# Redesigning a minibinder against a DUF2577 protein

The starting design is a helical minibinder of 88 residues that lays its second and third helices against the target, a DUF2577 domain-containing protein from Eubacteriales.

Target sequence: MFLPEIQLSIKNYLETIKLTDYVYGEITSLSPLRIKIDQKLELPDSVIILTSNVIEKKIIVGVEEITINEGLQINDKVILLRVEKGQKFIVLSKVV

Starting design: SKEFDREAEELKEDLDKYLKEAEALPEEIAIDFVNAMKSLLDIVLYLRKKGEKDPEYAEEAKRLLKIVRGIWKVTKPILIRYLKEKRQ

This is the structural model for those sequences.
Amino acid sequence: MFLPEIQLSIKNYLETIKLTDYVYGEITSLSPLRIKIDQKLELPDSVIILTSNVIEKKIIVGVEEITINEGLQINDKVILLRVEKGQKFIVLSKVV
Amino acid sequence: SKEFDREAEELKEDLDKYLKEAEALPEEIAIDFVNAMKSLLDIVLYLRKKGEKDPEYAEEAKRLLKIVRGIWKVTKPILIRYLKEKRQ
């Protein structure tokens, strides 16, 4: 429940503030990573910065491997921030 | 500016505090989240450094710091509650 609650909090915050530096995107490919942010614009992996908040994380508990963050999957919706004069995009969070 | 530097340092200190608390449990998902926040602050400071020679980057750093501080403000209570539950 931690990650979904964090994700919702970030979404609600960004929607409340009146800034134009964020955009929504959809994962269209993972290998290579591609994120569509507009009907006409798909971001290549070379301009995408991932946070550990959206990267797959597994831990070992005893003899079991447990996935604590599933990372990005095809068709996931994400929130991105434009940085470096619009040349790079930070993936902040998945959208629940 | 002095306000930017103060605000960035306050955020860094708060993130370091909660990183230590998450590590002490440990809680890997919380460690990951705080490290994600620290990475965002690193980008802010990177842009501020570039802003020494380019005012557009300085303004970008100010805007990004405000956003990152705001994200921390709204996510921090969730993190605190989670860590408290895991200590039980």
């Amino acid at each position: 429940m931690f990650l979904p609650e964090i994700q919702l909090s970030i979404k609600n915050y960004l929607e409340t503030i009146k800034l134009t530096d964020y955009v929504y995107g959809e994962i269209t490919s993972l290998s290579p990573l591609r994120i569509k942010i507009d009907q006409k614009l798909e971001l290549p992996d070379s301009v995408i910065i991932l946070t550990s908040n959206v990267i797959e994380k597994k831990i070992i508990v005893g003899v079991e491997e447990i996935t604590i963050n599933e990372g990005l999957q095809i068709n996931d919706k994400v929130i991105l921030l434009r940085v470096e004069k619009g040349q790079k995009f930070i993936v902040l969070s998945k959208v629940v | 500016s002095k306000e930017f530097d103060r605000e960035a340092e306050e955020l860094k200190e708060d993130l370091d505090k909660y990183l230590k608390e998450a590590e002490a449990l440990p809680e890997e998902i919380a460690i990951d989240f705080v490290n994600a926040m620290k990475s965002l602050l690193d980008i802010v400071l990177y842009l501020r450094k570039k802003g020494e020679k380019d005012p557009e980057y300085a303004e970008e750093a100010k805007r990004l710091l405000k956003i990152v501080r705001g994200i921390w403000k709204v996510t921090k209570p969730i993190l605190i509650r989670y860590l408290k539950e895991k200590r039980q």

Nonpolar binder side chains meet the target's helical residues F2, I6, I10 and Y13, and its strand residues L81, V83, I90 and L92. Charged ones pair with the target's E5, D21 and K85, while binder helix 2 passes the target loop around S52. All structures and binding effects here are model predictions, so experiments might show something different.

## 1. L79H

Binder L79, on helix 3, rests against target F2. Before L79H goes on an order sheet, is it expected to hurt binding?

Yes, predicted binding suffers badly. H79 still touches F2 and also reaches target I6, while binder D32 gains a salt bridge with target K57. A polar ring probably fits poorly between those nonpolar side chains.

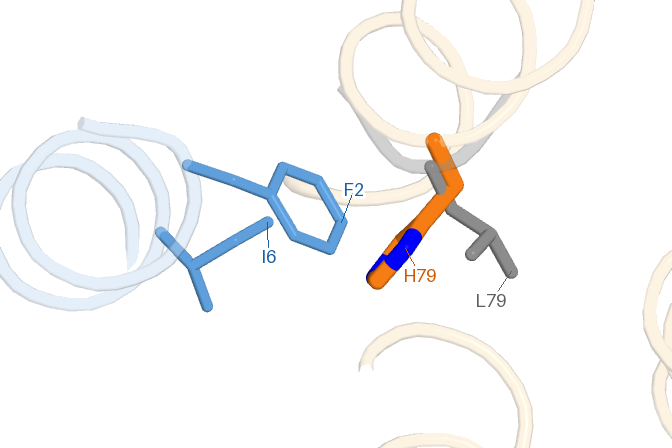
L79H beside target F2 and I6, with the old side chain gray, the new one orange and target residues blue. Each close-up shows one of several predicted models, with close polar atoms joined by dashes; some don't hold up in repeat predictions, and the text doesn't count them.

## 2. D54W, K66I and G70I

Binder loop residue D54 forms a salt bridge with target K85, while K66 and G70 on helix 3 graze target Y13. Does a variant with D54W, K66I and G70I deserve priority?

No, predicted binding falls sharply, and no reliable bound arrangement emerges. The lost charge pair or added bulk near Y13 could be responsible, but their effects cannot be separated.

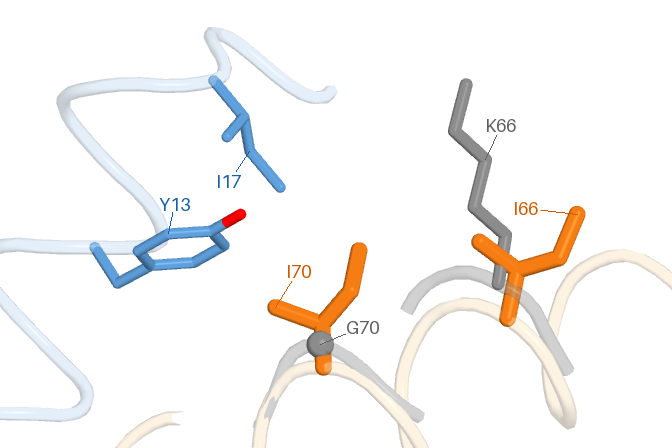
G70I and K66I with target Y13 and I17.

## 3. K50N

Binder K50, on helix 2, only brushes target E84. Would switching to the K50N variant improve on the best design so far?

No, it is a predicted setback. N50 makes no lasting target contact, and binder Y46 loses its contact with E84, although binder R63 settles against target D21. Lysine's positive charge may be useful near the acidic E84 even without close contact.

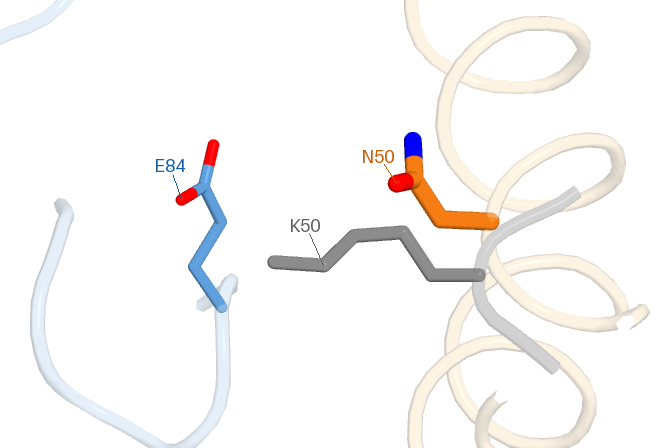
K50N with target E84.

## 4. D54K

D54K reverses the charge of the binder loop residue that pairs with target K85. Is that bad news for binding?

Yes, modelled binding suffers. K54 finds no stable partner, and binder I29 loses touch with target I68. The likely cost is trading an attractive charge pair for neighbouring positive charges.

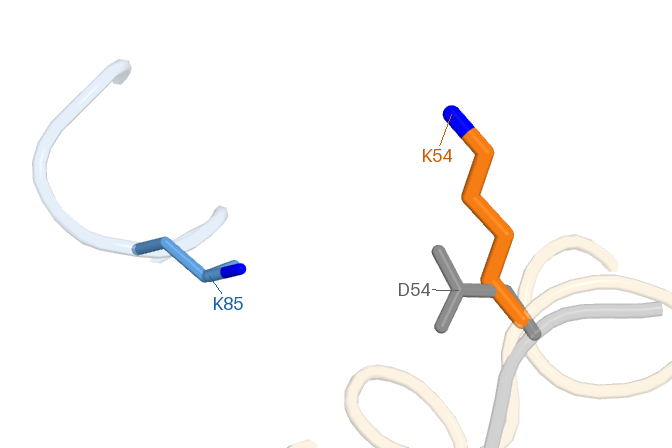
D54K with target K85.

## 5. L79V

L79V shortens the binder side chain lying against target F2. Is it predicted to enhance affinity, reduce it or leave it alone?

It enhances predicted affinity, and this variant becomes the best design so far. V79 keeps the F2 contact, so the contacts alone do not explain the gain. Unlike histidine, valine is both compact and nonpolar, which may suit the available space.

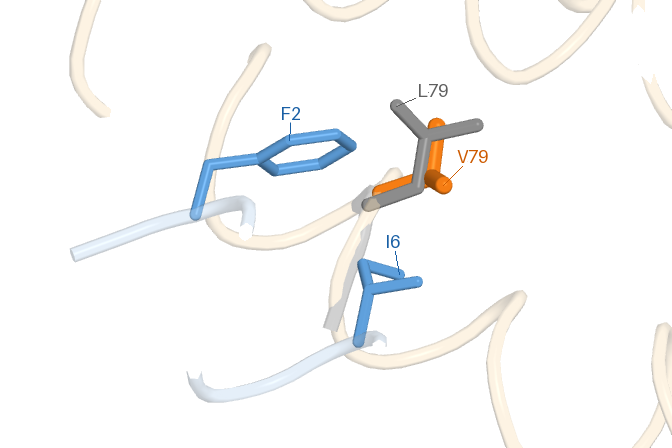
L79V with target F2 and I6.

## 6. R81F

Binder R81, on helix 3, makes a salt bridge with target E5. Would ordering R81F mean accepting weaker predicted binding?

Yes, much weaker. F81 has no consistent contact with the target. Binder helix 2 also changes its contacts: E27 and A30 now meet target F2, but F33 leaves it, I29 leaves target L3, and E28 loses a salt bridge with target K57. The charge pair with E5 may help align the wider interface.

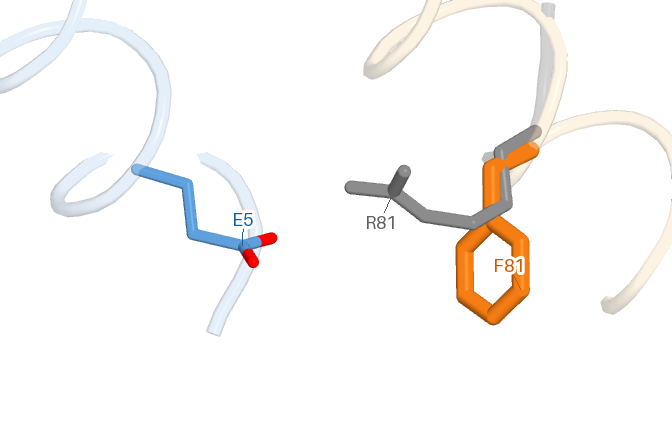
R81F with target E5.

## 7. D32H, F33R and A36N

On binder helix 2, F33 nestles against target F2 and I6. The backbones of D32 and A36 hydrogen-bond to target S52, and these residues touch target K57 and N53, respectively. Should D32H, F33R and A36N together move up the queue?

No, computed binding drops steeply, and the binder cannot be placed with confidence. A charged arginine in the nonpolar patch is a plausible cause, though no variant tests it alone.

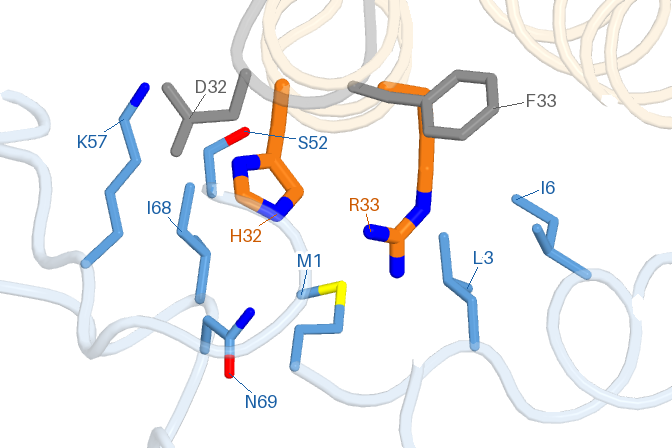
F33R and D32H with target M1, L3, I6, S52, K57, I68 and N69.

## 8. I78L

Binder I78, on helix 3, sits against target F2, E5 and I6. Would I78L be a step up from the best design so far?

No, the prediction is a large step back. L78 keeps E5 and I6 but loses F2. Binder F33 also parts from F2, and binder I29 from target L3. Leucine and isoleucine are the same size, so the position of the branch probably matters to this cluster.

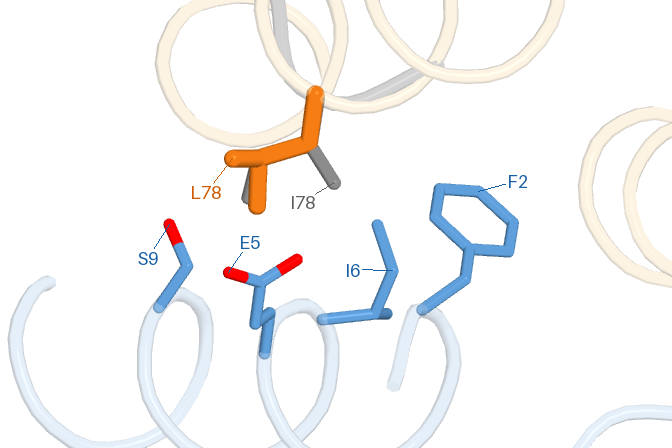
I78L with target F2, E5, I6 and S9.

## 9. D32L, S39L and E60Y

On binder helix 2, D32 meets target S52 and K57, while S39 has no regular partner. On helix 3, E60 touches target V83 and E84 and hydrogen-bonds to the backbone of E84 and K85. Do D32L, S39L and E60Y spell trouble?

Yes, predicted binding is far worse. L32 keeps its partners and L39 reaches target T51, but Y60 only skims E84. Binder Y46 loses E84, and binder E28 its salt bridge with K57. Losing E60's hydrogen bonds may matter, but no single replacement can be blamed.

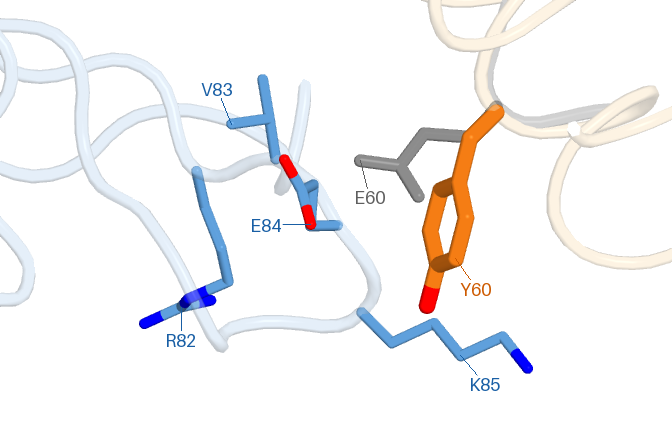
E60Y with target R82, V83, E84 and K85.

## 10. I29Q, D32N and A36S

On binder helix 2, I29 touches target F2, L3 and I68, while D32 and A36 bond through their backbones to target S52. Is the combination of I29Q, D32N and A36S expected to be affinity-enhancing, affinity-reducing or neutral?

It is computed to enhance affinity, and all three replacements are carried forward with L79V. N32 adds a hydrogen bond to the S52 backbone, and both N32 and S36 lie against that serine. Q29 gives up L3, and binder E28 exchanges its salt bridge with target K57 for contact with I68. Neutral polar groups may suit this loop, although the credit belongs to the set.

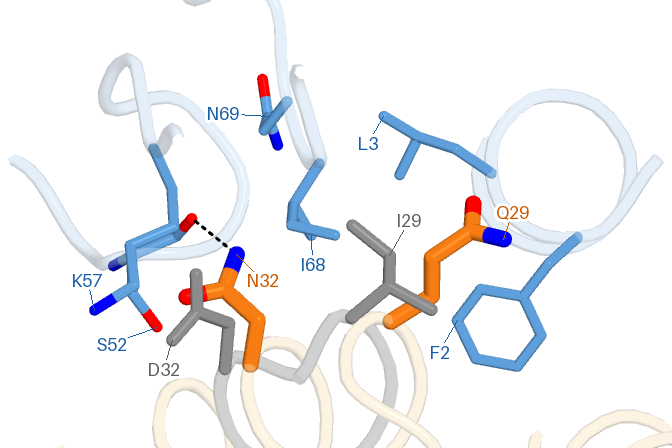
I29Q and D32N with target F2, L3, S52, K57, I68 and N69.

## 11. S39E

Binder S39, on helix 2, has no persistent contact with the target. Before anyone orders S39E, is it likely to harm binding?

No, it is predicted to help, and E39 joins the best design so far. Glutamate hydrogen-bonds to both the backbone and side chain of target S52, apparently spanning a gap that serine cannot. The gain comes even though binder N32 loses some of its hold on S52 and binder Q29 leaves target I68.

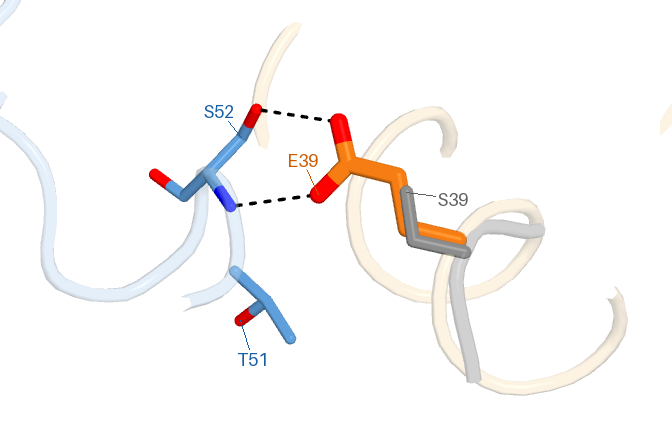
S39E with target T51 and S52.

## 12. E39A

E39A removes the binder carboxylate that hydrogen-bonds to target S52. Is this a variant to prioritize?

No, predicted binding falls. A39 does not engage the target, and binder L40 loses contact with target T51. Binder Q29 and N32 recover their earlier contacts, but these apparently cannot make up for glutamate's hydrogen bonds.

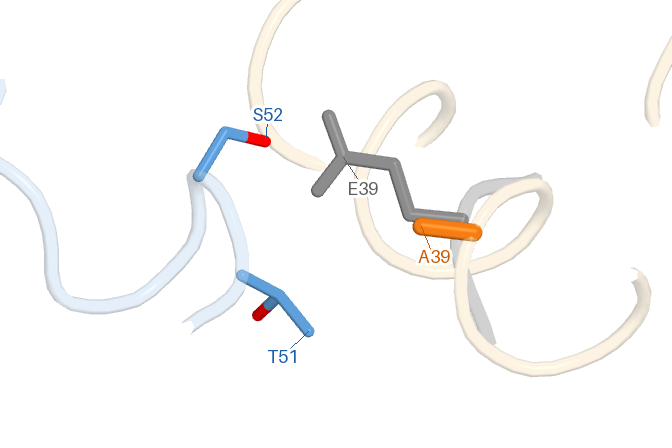
E39A with target T51 and S52.

## 13. E39D

E39D keeps the binder's negative charge facing target S52 but shortens the side chain. Would adopting it improve the design?

No, it is a modelled setback. D39 still bonds to the backbone and side chain of S52 and also touches target T51, while binder Q29 replaces N32 against target I68. These contacts do not clearly explain the loss. Glutamate's extra length may allow the same bonds with less strain.

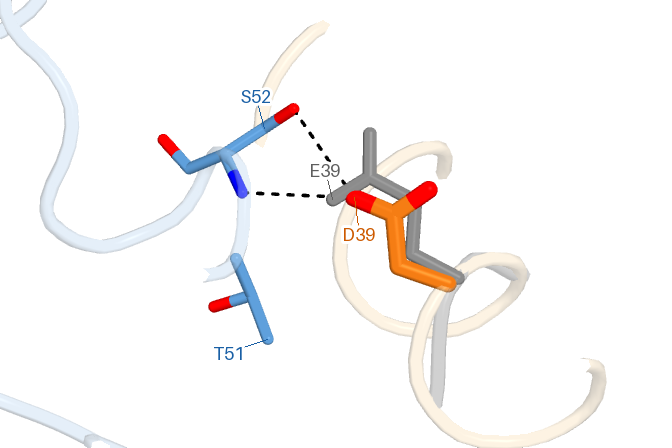
E39D with target T51 and S52.

## 14. E60A, L64M and V79P

On binder helix 3, E60 bonds to the backbone of target E84 and K85, L64 lightly touches target L81, V83 and I90, and V79 meets target F2. Are E60A, L64M and V79P bad news together?

Yes, predicted binding suffers greatly. A60 loses its grip on the target, although M64 fits against L81 and I90, P79 keeps F2, and binder Y57 gains a hydrogen bond to E84. The missing carboxylate or proline's tendency to disrupt helices could each contribute.

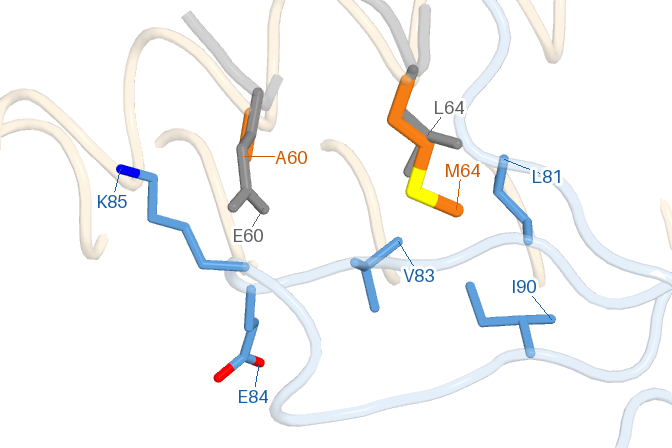
L64M and E60A with target L81, V83, E84, K85 and I90.

## 15. Y82V

Binder Y82, on helix 3, lies against target M1 and F2 and hydrogen-bonds to their backbone and to target E5. Does Y82V raise, lower or preserve predicted affinity?

Predicted affinity stays about the same, and Y82 is retained. V82 touches only F2, binder V74 loses its backbone hydrogen bond to target S9, and binder Q29 regains target I68. Tyrosine's bonds at the target's chain end may add little, perhaps because water competes for them.

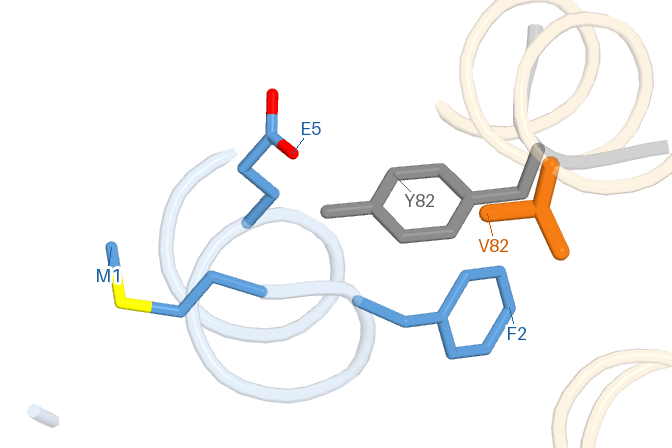
Y82V with target M1, F2 and E5.

## 16. I71P, T75W and R81W

Along binder helix 3, I71 contacts target I10, Y13 and L92, T75 meets target I6, and R81 pairs with target E5. Would ordering I71P, T75W and R81W together put binding at risk?

Yes, predicted binding is far poorer, with no trustworthy placement of the binder. Proline may distort the helix, W75 may crowd I6, and W81 cannot form the salt bridge. Their individual shares are unknown.

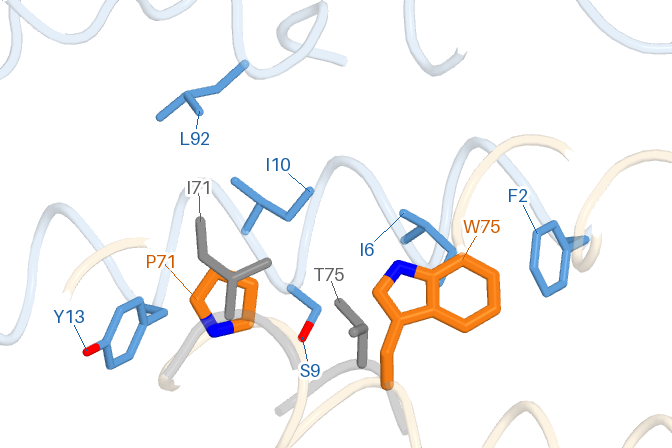
T75W and I71P, with the variant laid onto the earlier design's pose, beside target F2, I6, S9, I10, Y13 and L92.

## What this target wants from a binder

The best design overall is variant 11, which carries I29Q, D32N, A36S, S39E and L79V. It is predicted to bind far better than the starting design, and its interface is modelled with confidence.

Final design: SKEFDREAEELKEDLDKYLKEAEALPEEQAINFVNSMKELLDIVLYLRKKGEKDPEYAEEAKRLLKIVRGIWKVTKPIVIRYLKEKRQ

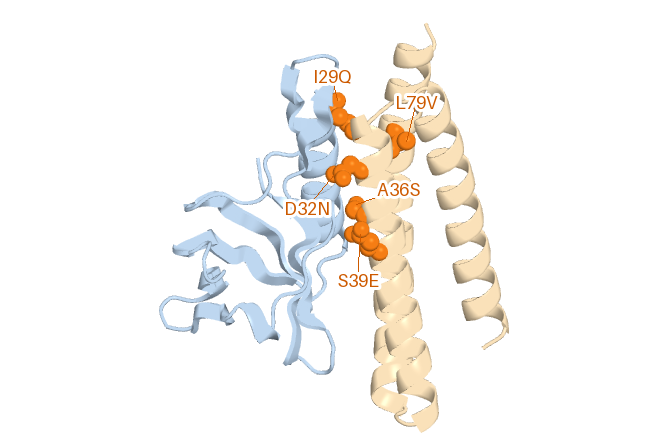
The final complex, with the target pale blue, the binder pale orange and side chains that differ from the start as orange spheres.

Around target F2 and I6, the predictions favor closely fitted nonpolar side chains: isoleucine over leucine at binder position 78, and valine over leucine or histidine at 79. Binder F33 belongs to the same cluster, and L40, I43, I67 and I71 extend the nonpolar face, though none is tested alone. Position 82 accepts tyrosine or valine.

At target S52, the predictions favor hydrogen-bonding partners with enough reach. Glutamate at binder position 39 does better than serine, alanine or aspartate, and Q29, N32 and S36 are favored as a group.

They also favor complementary charges: binder R81 at target E5, binder D54 at target K85, and binder K50 near target E84. Binder E60 looks worth keeping for its bonds to the target backbone, although it changes only alongside other residues. The predictions argue against breaking those charge pairs and, less certainly because the evidence comes from combined replacements, against prolines in helix 3 or added charge or bulk in the nonpolar cluster.